Designing a minibinder against a bacterial DUF3037 domain-containing protein

The target was a DUF3037 domain-containing protein from bacteria.

Target sequence: MPVPNSFNYATVRVVPRVDRDEFVNAGVIVYSSEQNFLGARIEVNEARLRALWPALDVSMVERHLQAICRICVGDPAAGPIARLSKKERFYWLTAPRSAVIQISPVRTGLSSDPESLLNRLAQELVATV

Starting binder sequence: QSILSIMMKAKKIILRLNEKGDVSVEGLTEEEIKILKEVKKTFTKKDLEQMAEYDDDVPQIVKLLDELQ

Computed backbone of the complex, before any changes:
Amino acid sequence: MPVPNSFNYATVRVVPRVDRDEFVNAGVIVYSSEQNFLGARIEVNEARLRALWPALDVSMVERHLQAICRICVGDPAAGPIARLSKKERFYWLTAPRSAVIQISPVRTGLSSDPESLLNRLAQELVATV
Amino acid sequence: QSILSIMMKAKKIILRLNEKGDVSVEGLTEEEIKILKEVKKTFTKKDLEQMAEYDDDVPQIVKLLDELQ
């Protein structure tokens, strides 16, 4: 077959204490222009986060992480960025950040089924084994 | 200027200031002040409040906008 469709992905990191550079993966974002796909999976492991910093406001973290999903679906109530194209939303979501919610470098791969890929990446990179 | 471009420039300002450990107007260049004034012209207060719900860089941008006043 011809080359399968390209995709871009990044993990979403929670960095409870930014000065310590310790983090837990808490999500994955996948974008494919060719397949018109932008999606995320979020999974918060409160116990792991509190092991890094017991005073972390996990409720605030959960709200911010769930908003990533709203941006991916393009929920207009999430603000002006949510109304942009999927490509523009992905660029914004994966921009470097310096706060508690951060993003890994964007990686590229090949896949014909971005929904299945998103689920597999979340299981491999985010879920607690 | 697109709203994405303007906001991305503003987020770069916050990233730079946080790396220096002090998010304040004293740390801004003249070009950065122009960018923040463009944010103020481009985004309503409601826009910024909505974005602040999921991006903790945005409250810091609002802080700078208030200080530039």

All structures and effects on binding described here were predicted by computation, and none was measured.

Round 1 combined Tyr54Phe in the binder's third helix with Asp56His in the following loop, and the result ranked about level with the starting design. Tyr54 had rested against the target's Ala67, Ile71, Ala78 and Trp92 and hydrogen-bonded to the Ala78 backbone. Phenylalanine, which lacks the hydroxyl, lost that bond and lay against target Ala67, Arg70 and Ala78. His56 kept the aspartate's contact with target Ala99 and added His64, while binder Asp55 gained a salt bridge to target Arg97. Gains and losses may have cancelled, and the starting sequence remained the working design.

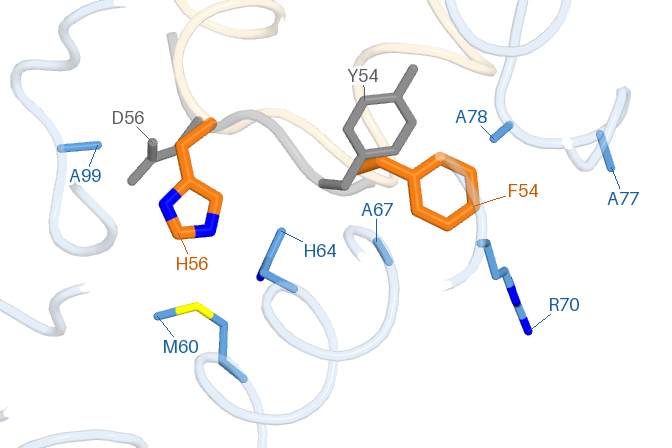
Tyr54Phe and Asp56His, with old side chains in gray, new ones in orange, and target residues including His64, Ala67, Arg70, Ala78 and Ala99 in blue. These views use one predicted model apiece and draw its polar contacts as dashes; the description keeps to bonds found in a majority of the models.

Round 2 made Phe43Tyr, in the loop before the third helix, and Asp47Arg, within that helix. The pair was computed to be strongly unfavorable. Both original residues had touched the target's Pro80, and the variant could not be placed reliably on the target. Reversing a charge near target Arg83 may have caused repulsion, but the added hydroxyl at position 43 could also have contributed.

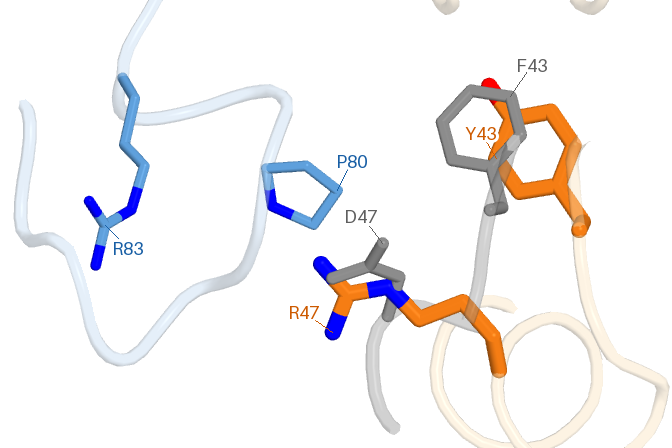
Phe43Tyr and Asp47Arg beside the target's Pro80 and Arg83.

In round 3, Ile3Pro in the first helix came with Asp47Phe, and the design ranked lower. Binder Ile3 had lain against the target's Pro80 and Leu84, with Asp47 also meeting Pro80. The new binding arrangement was too uncertain to read contacts from. Proline has no backbone amide hydrogen and less reach than isoleucine, so it may have disturbed the start of the helix, though its effect could not be separated from that of the bulky phenylalanine.

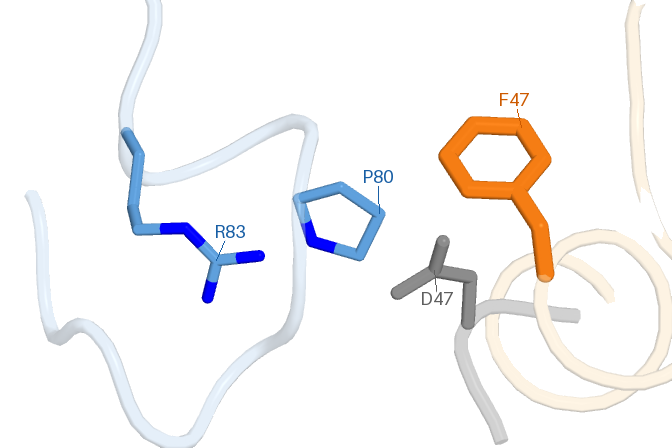
Asp47Phe with the target's Pro80 and Arg83.

Round 4 tried a single substitution in the first helix, Lys11Leu, which was computed to be strongly favorable. The lysine had leaned on the target's Trp92 while holding its positive charge close to target Arg97. Leucine packed against both. It probably helped by removing the repulsion and offering a nonpolar surface to the tryptophan ring and the arginine's hydrocarbon stem.

Nearby, binder Val58 reached target Trp92, binder Asp55 traded its contact with that ring for a salt bridge to target Arg97, and binder Tyr54 lost its hydrogen bond to target Ala78. The same salt bridge had appeared in round 1 without a net benefit, so it seems unlikely to explain the gain alone. Leu11 entered the working design.

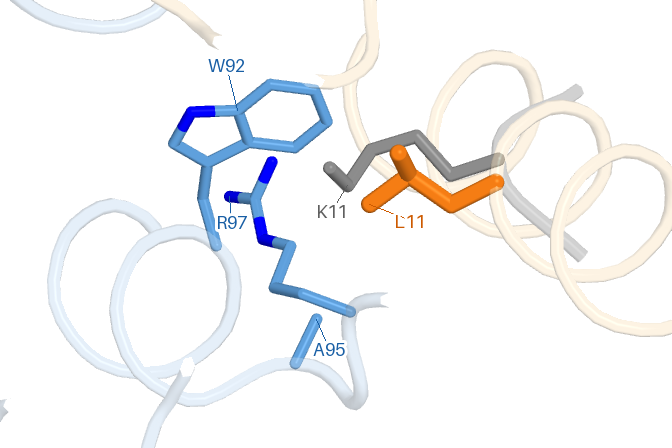
Lys11Leu with the target's Trp92, Ala95 and Arg97.

Round 5 paired Leu11Met with Leu15Tyr, one helical turn along, and ranked far lower than the working design. Methionine still touched the target's Trp92 and Arg97. Tyr15 spread over target Pro96, Arg97 and Ser98, where leucine had met only Ser98, but binder Val58 came away from target Trp92. The flexible methionine or the larger ring may have upset the fit, and the wider contact brought no overall benefit.

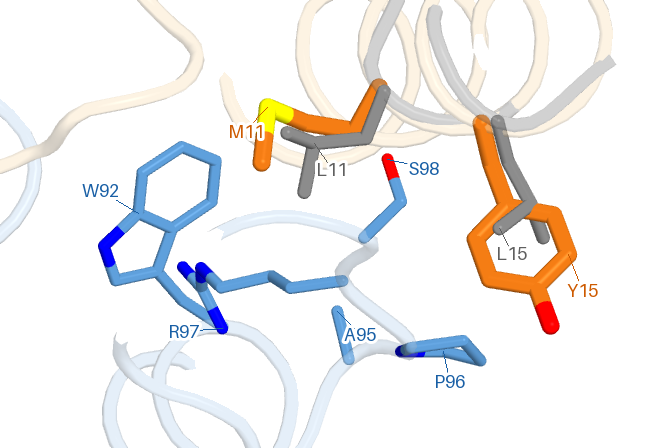
Leu11Met and Leu15Tyr along the target's Trp92, Pro96, Arg97 and Ser98.

Leu4Arg and Met7Tyr, both in the first helix, made up round 6 and were computed to be highly unfavorable. Binder Leu4 had contacted the target's Glu88 and Trp92, and Met7 had also sat against that tryptophan. No dependable model of the complex emerged. Although arginine could in principle pair with target Glu88, adding a charge and a rigid ring here plausibly disrupted the nonpolar cluster around Trp92.

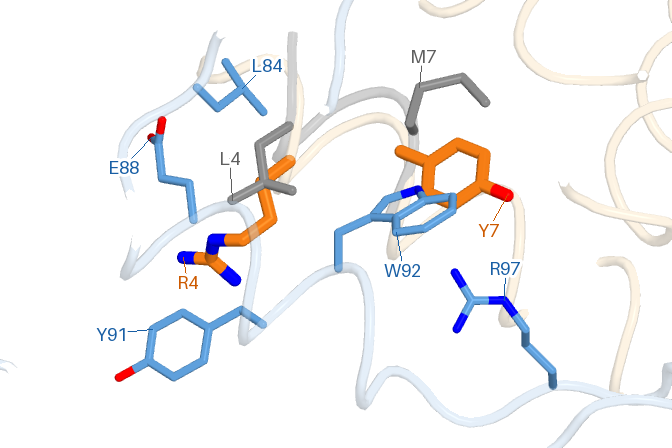
Leu4Arg and Met7Tyr near the target's Leu84, Glu88, Tyr91 and Trp92.

Round 7 introduced Met7Arg and Leu11Tyr, and this variant ranked far lower. Both replaced side chains had covered the target's Trp92, with Leu11 also meeting target Arg97. The prediction left the binder's placement unresolved, so any explanation is tentative. Arginine brought positive charge back to this face of the helix, and tyrosine may have been too large for the space leucine filled.

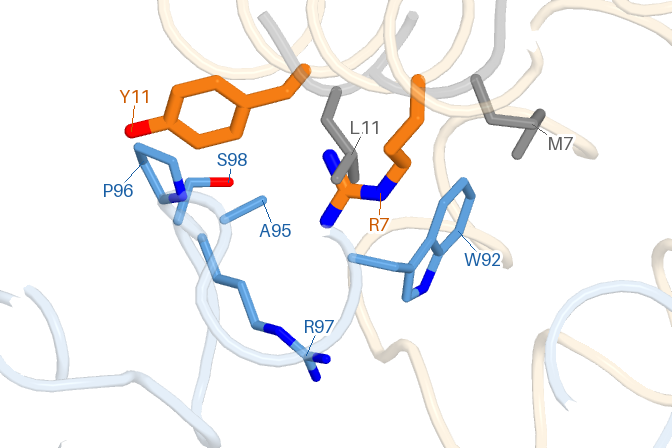
Met7Arg and Leu11Tyr with target residues including Trp92, Ala95 and Arg97.

Round 8 brought Tyr54Thr in the third helix and Asp57Glu in the fourth, a combination computed to be favorable. By this stage Tyr54 touched only the target's Ala67, whereas the smaller threonine met both Ala67 and Ala78. Asp57 had formed a salt bridge with target Arg97 and hydrogen bonds with the side chain and backbone of Ser98. Glutamate gave up the salt bridge but stayed against Arg97, kept the Ser98 bonds, packed against target Ser98 and Ala99, and bonded to the Ala99 backbone. Binder Asp56 shifted from target Ala99 to Ile101.

Glutamate's extra methylene may have let it reach further along this target loop, although neither substitution was tested alone. Both were carried into the working design.

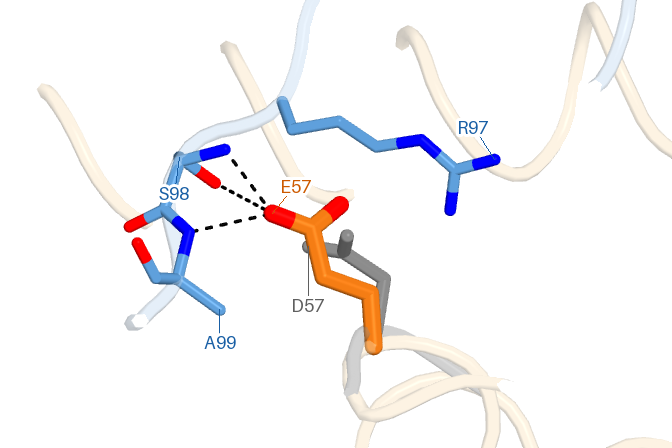
Asp57Glu beside the target's Arg97, Ser98 and Ala99.

In round 9, Glu57Tyr on its own ranked much lower. Tyrosine stayed against the target's Arg97 and Ser98 and bonded to the Ser98 backbone, but lost the bonds to the Ser98 side chain and Ala99 backbone. Binder Asn18 also let go of target Ser98, as did binder Leu11 of target Arg97. New contacts elsewhere, including a salt bridge from binder Glu53 to target Arg70, did not compensate. The loop's hydrogen-bond donors appeared better served by a carboxylate than by a bulky phenol.

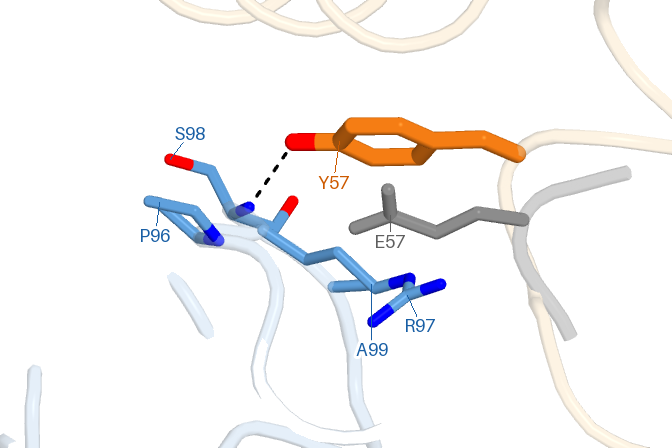
Glu57Tyr with the target's Pro96, Arg97, Ser98 and Ala99.

Round 10 tested Met7Phe in the first helix, and it was computed to be strongly unfavorable. The ring kept methionine's contact with the target's Trp92 and added Ile81. However, binder Ile3 left target Pro80, and binder Asp56 exchanged its hydrogen bonds to the target's Val100 and Ile101 backbone for a bond to His64 and a contact with Ala99. Such distant changes suggest that the rigid ring shifted the whole binder, where methionine had bent to fit.

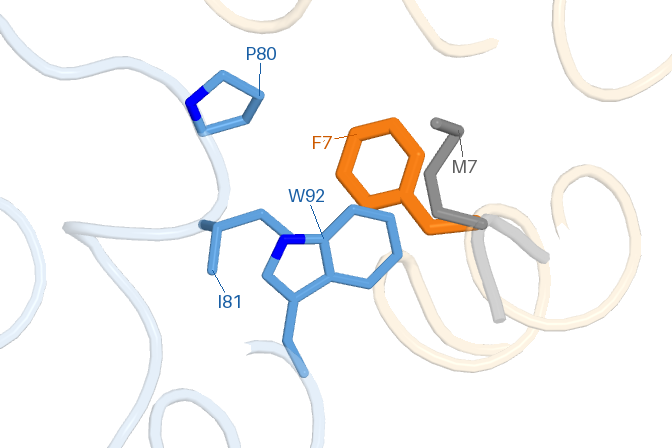
Met7Phe among the target's Pro80, Ile81 and Trp92.

With Leu4Val in round 11, the design ranked far lower. Leucine had spanned the target's Glu88 and Trp92, while the shorter valine reached only Glu88. Binder Met8, Ile3 and Asp56 also lost their packing against target Trp92, Pro80 and Ile101, respectively. Being nonpolar was apparently not enough here. Leucine's length probably mattered, and valine's branching next to the backbone also suits a helix less well.

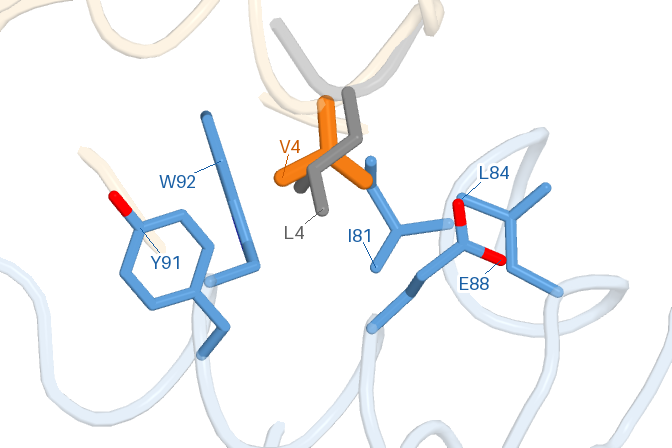
Leu4Val with target residues including Leu84, Glu88 and Trp92.

Round 12 changed the third helix with Gln50Ile and Glu53Asp, and the result ranked higher. Gln50 had touched the target's Gly79 and hydrogen-bonded to the Ala77 backbone. Isoleucine dropped that bond and lay across target Ala78 and Gly79, small residues that a nonpolar side chain can approach closely. Position 53 bonded to target His64 through its own backbone, so that link survived the shortening. Binder Asp55 regained contact with target Trp92, while binder Glu57 stopped packing against target Ala99. Better packing at position 50 is a plausible cause, but the credit belongs to the pair, and both joined the working design.

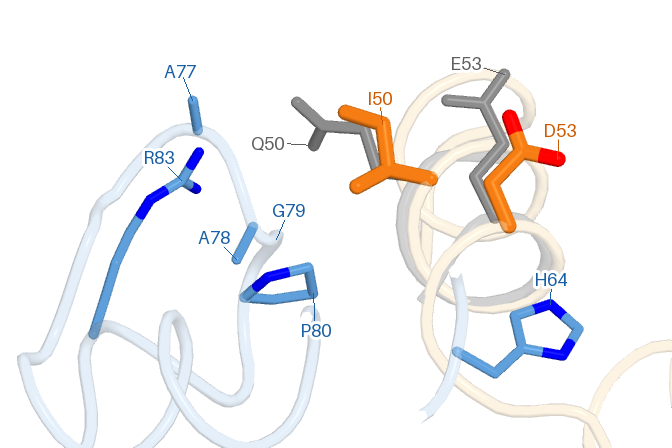
Gln50Ile and Glu53Asp near the target's His64, Ala77, Ala78 and Gly79.

Round 13 combined Gln1Glu at the binder's amino terminus with Asp66Asn in the fourth helix, and the ranking was essentially unchanged. Neither position had a persistent contact with the target before or after, which probably explains why moving a negative charge between them mattered so little. Neither substitution was kept.

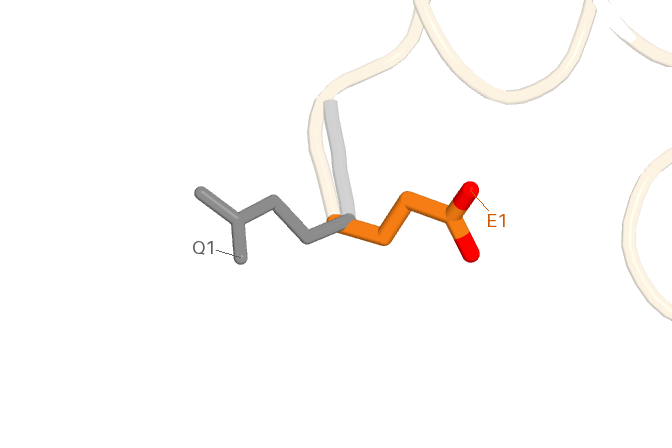
Gln1Glu, with no target residue close enough to be drawn.

Glu38Lys, in the second helix, was computed to be roughly neutral in round 14. Neither side chain engaged the target consistently, so the charge reversal seemingly had little to act on. Binder Glu57 regained its packing against target Ala99, and binder Asp55 slipped off target Trp92. The working design retained Glu38.

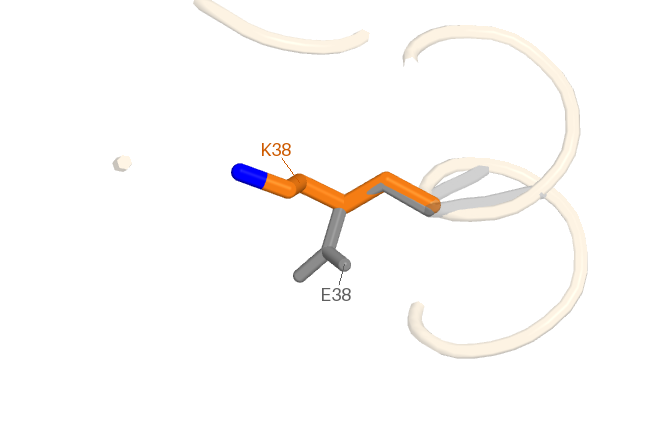
Glu38Lys, with no target residue within drawing range.

Round 15 made the loop substitution Phe43Val, which ranked about the same as the working design. The smaller valine lost phenylalanine's contact with the target's Pro80. Binder Asp47 gained a salt bridge to target Arg83, and binder Glu57 packed against target Ala99 but no longer bonded to its backbone. Binder Ile50 and Asp55 drew away from target Ala78 and Trp92, respectively. Either the ring contributed little or the new salt bridge offset the losses, and Phe43 stayed.

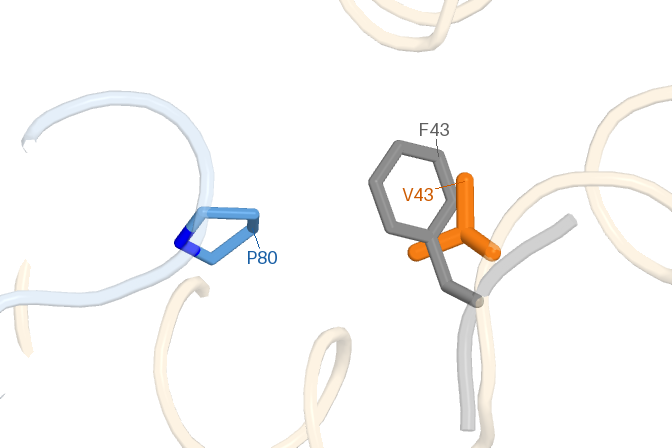
Phe43Val beside the target's Pro80.

In round 16, Asn18Tyr in the first helix and Ala52Ile in the third were together computed to be highly unfavorable. Asn18 had hydrogen-bonded to the target's Ser98, whereas tyrosine touched it without bonding. Position 52 only grazed target His64 with either side chain. Binder Ile3 lost the target's Pro80 and Leu84, and the backbone of binder Asp53 lost its bond to His64. Added bulk at either site may have tilted the binder, and the pair was discarded.

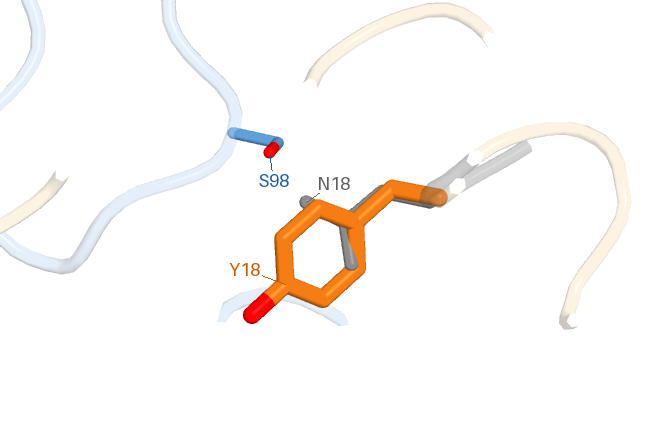
Asn18Tyr next to the target's Ser98.

The best design overall was the one from round 12, carrying Lys11Leu, Gln50Ile, Glu53Asp, Tyr54Thr and Asp57Glu. It ranked far higher than the starting design, and its interface was predicted with confidence.

Final binder sequence: QSILSIMMKALKIILRLNEKGDVSVEGLTEEEIKILKEVKKTFTKKDLEIMADTDDEVPQIVKLLDELQ

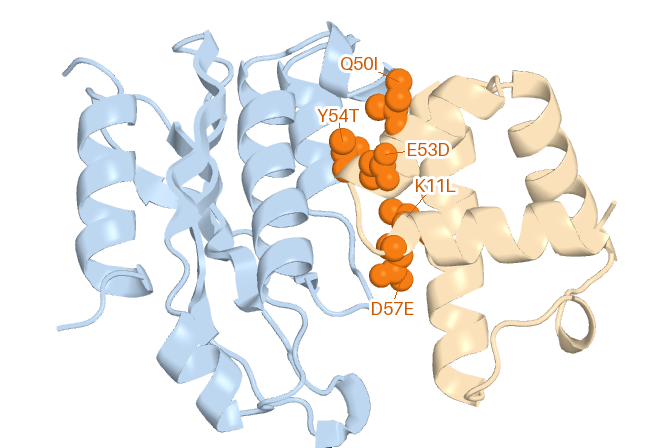
The whole final complex, with the target in pale blue, the binder in pale orange, and side chains that differ from the start as orange spheres.

The predictions favored a binder that surrounded the target's Trp92 with nonpolar, nonaromatic side chains, supplied by Leu4, Met7, Met8, Leu11 and Val58. Single substitutions gave the clearest evidence: leucine over lysine at position 11 beside target Arg97, leucine over valine at position 4, and methionine over phenylalanine at position 7.

Along the target's stretch from Arg97 to Ile101, they favored polar partners. Binder Asp55 paired with target Arg97, binder Asn18 and Glu57 bonded to target Ser98, and binder Glu57 and Asp56 bonded to the target backbone. Elsewhere, binder Ile3, Phe43, Asp47 and Met51 gathered around target Pro80, although Phe43 appeared replaceable by valine. Nonpolar Ile50 over target Ala78 and Gly79, compact Thr54 against target Ala67, and Asp53 beside target His64 were supported only as parts of paired substitutions.

The predictions argued against positive charge on the binder face around target Trp92 and Arg97, a shorter side chain at position 4, and aromatic rings at positions 7 and 57. With less certainty, because the changes came in pairs, they also disfavored tyrosine at positions 11, 15, 18 and 43, proline at position 3, and arginine or phenylalanine in place of Asp47. Charge changes away from the interface made little difference to predicted binding.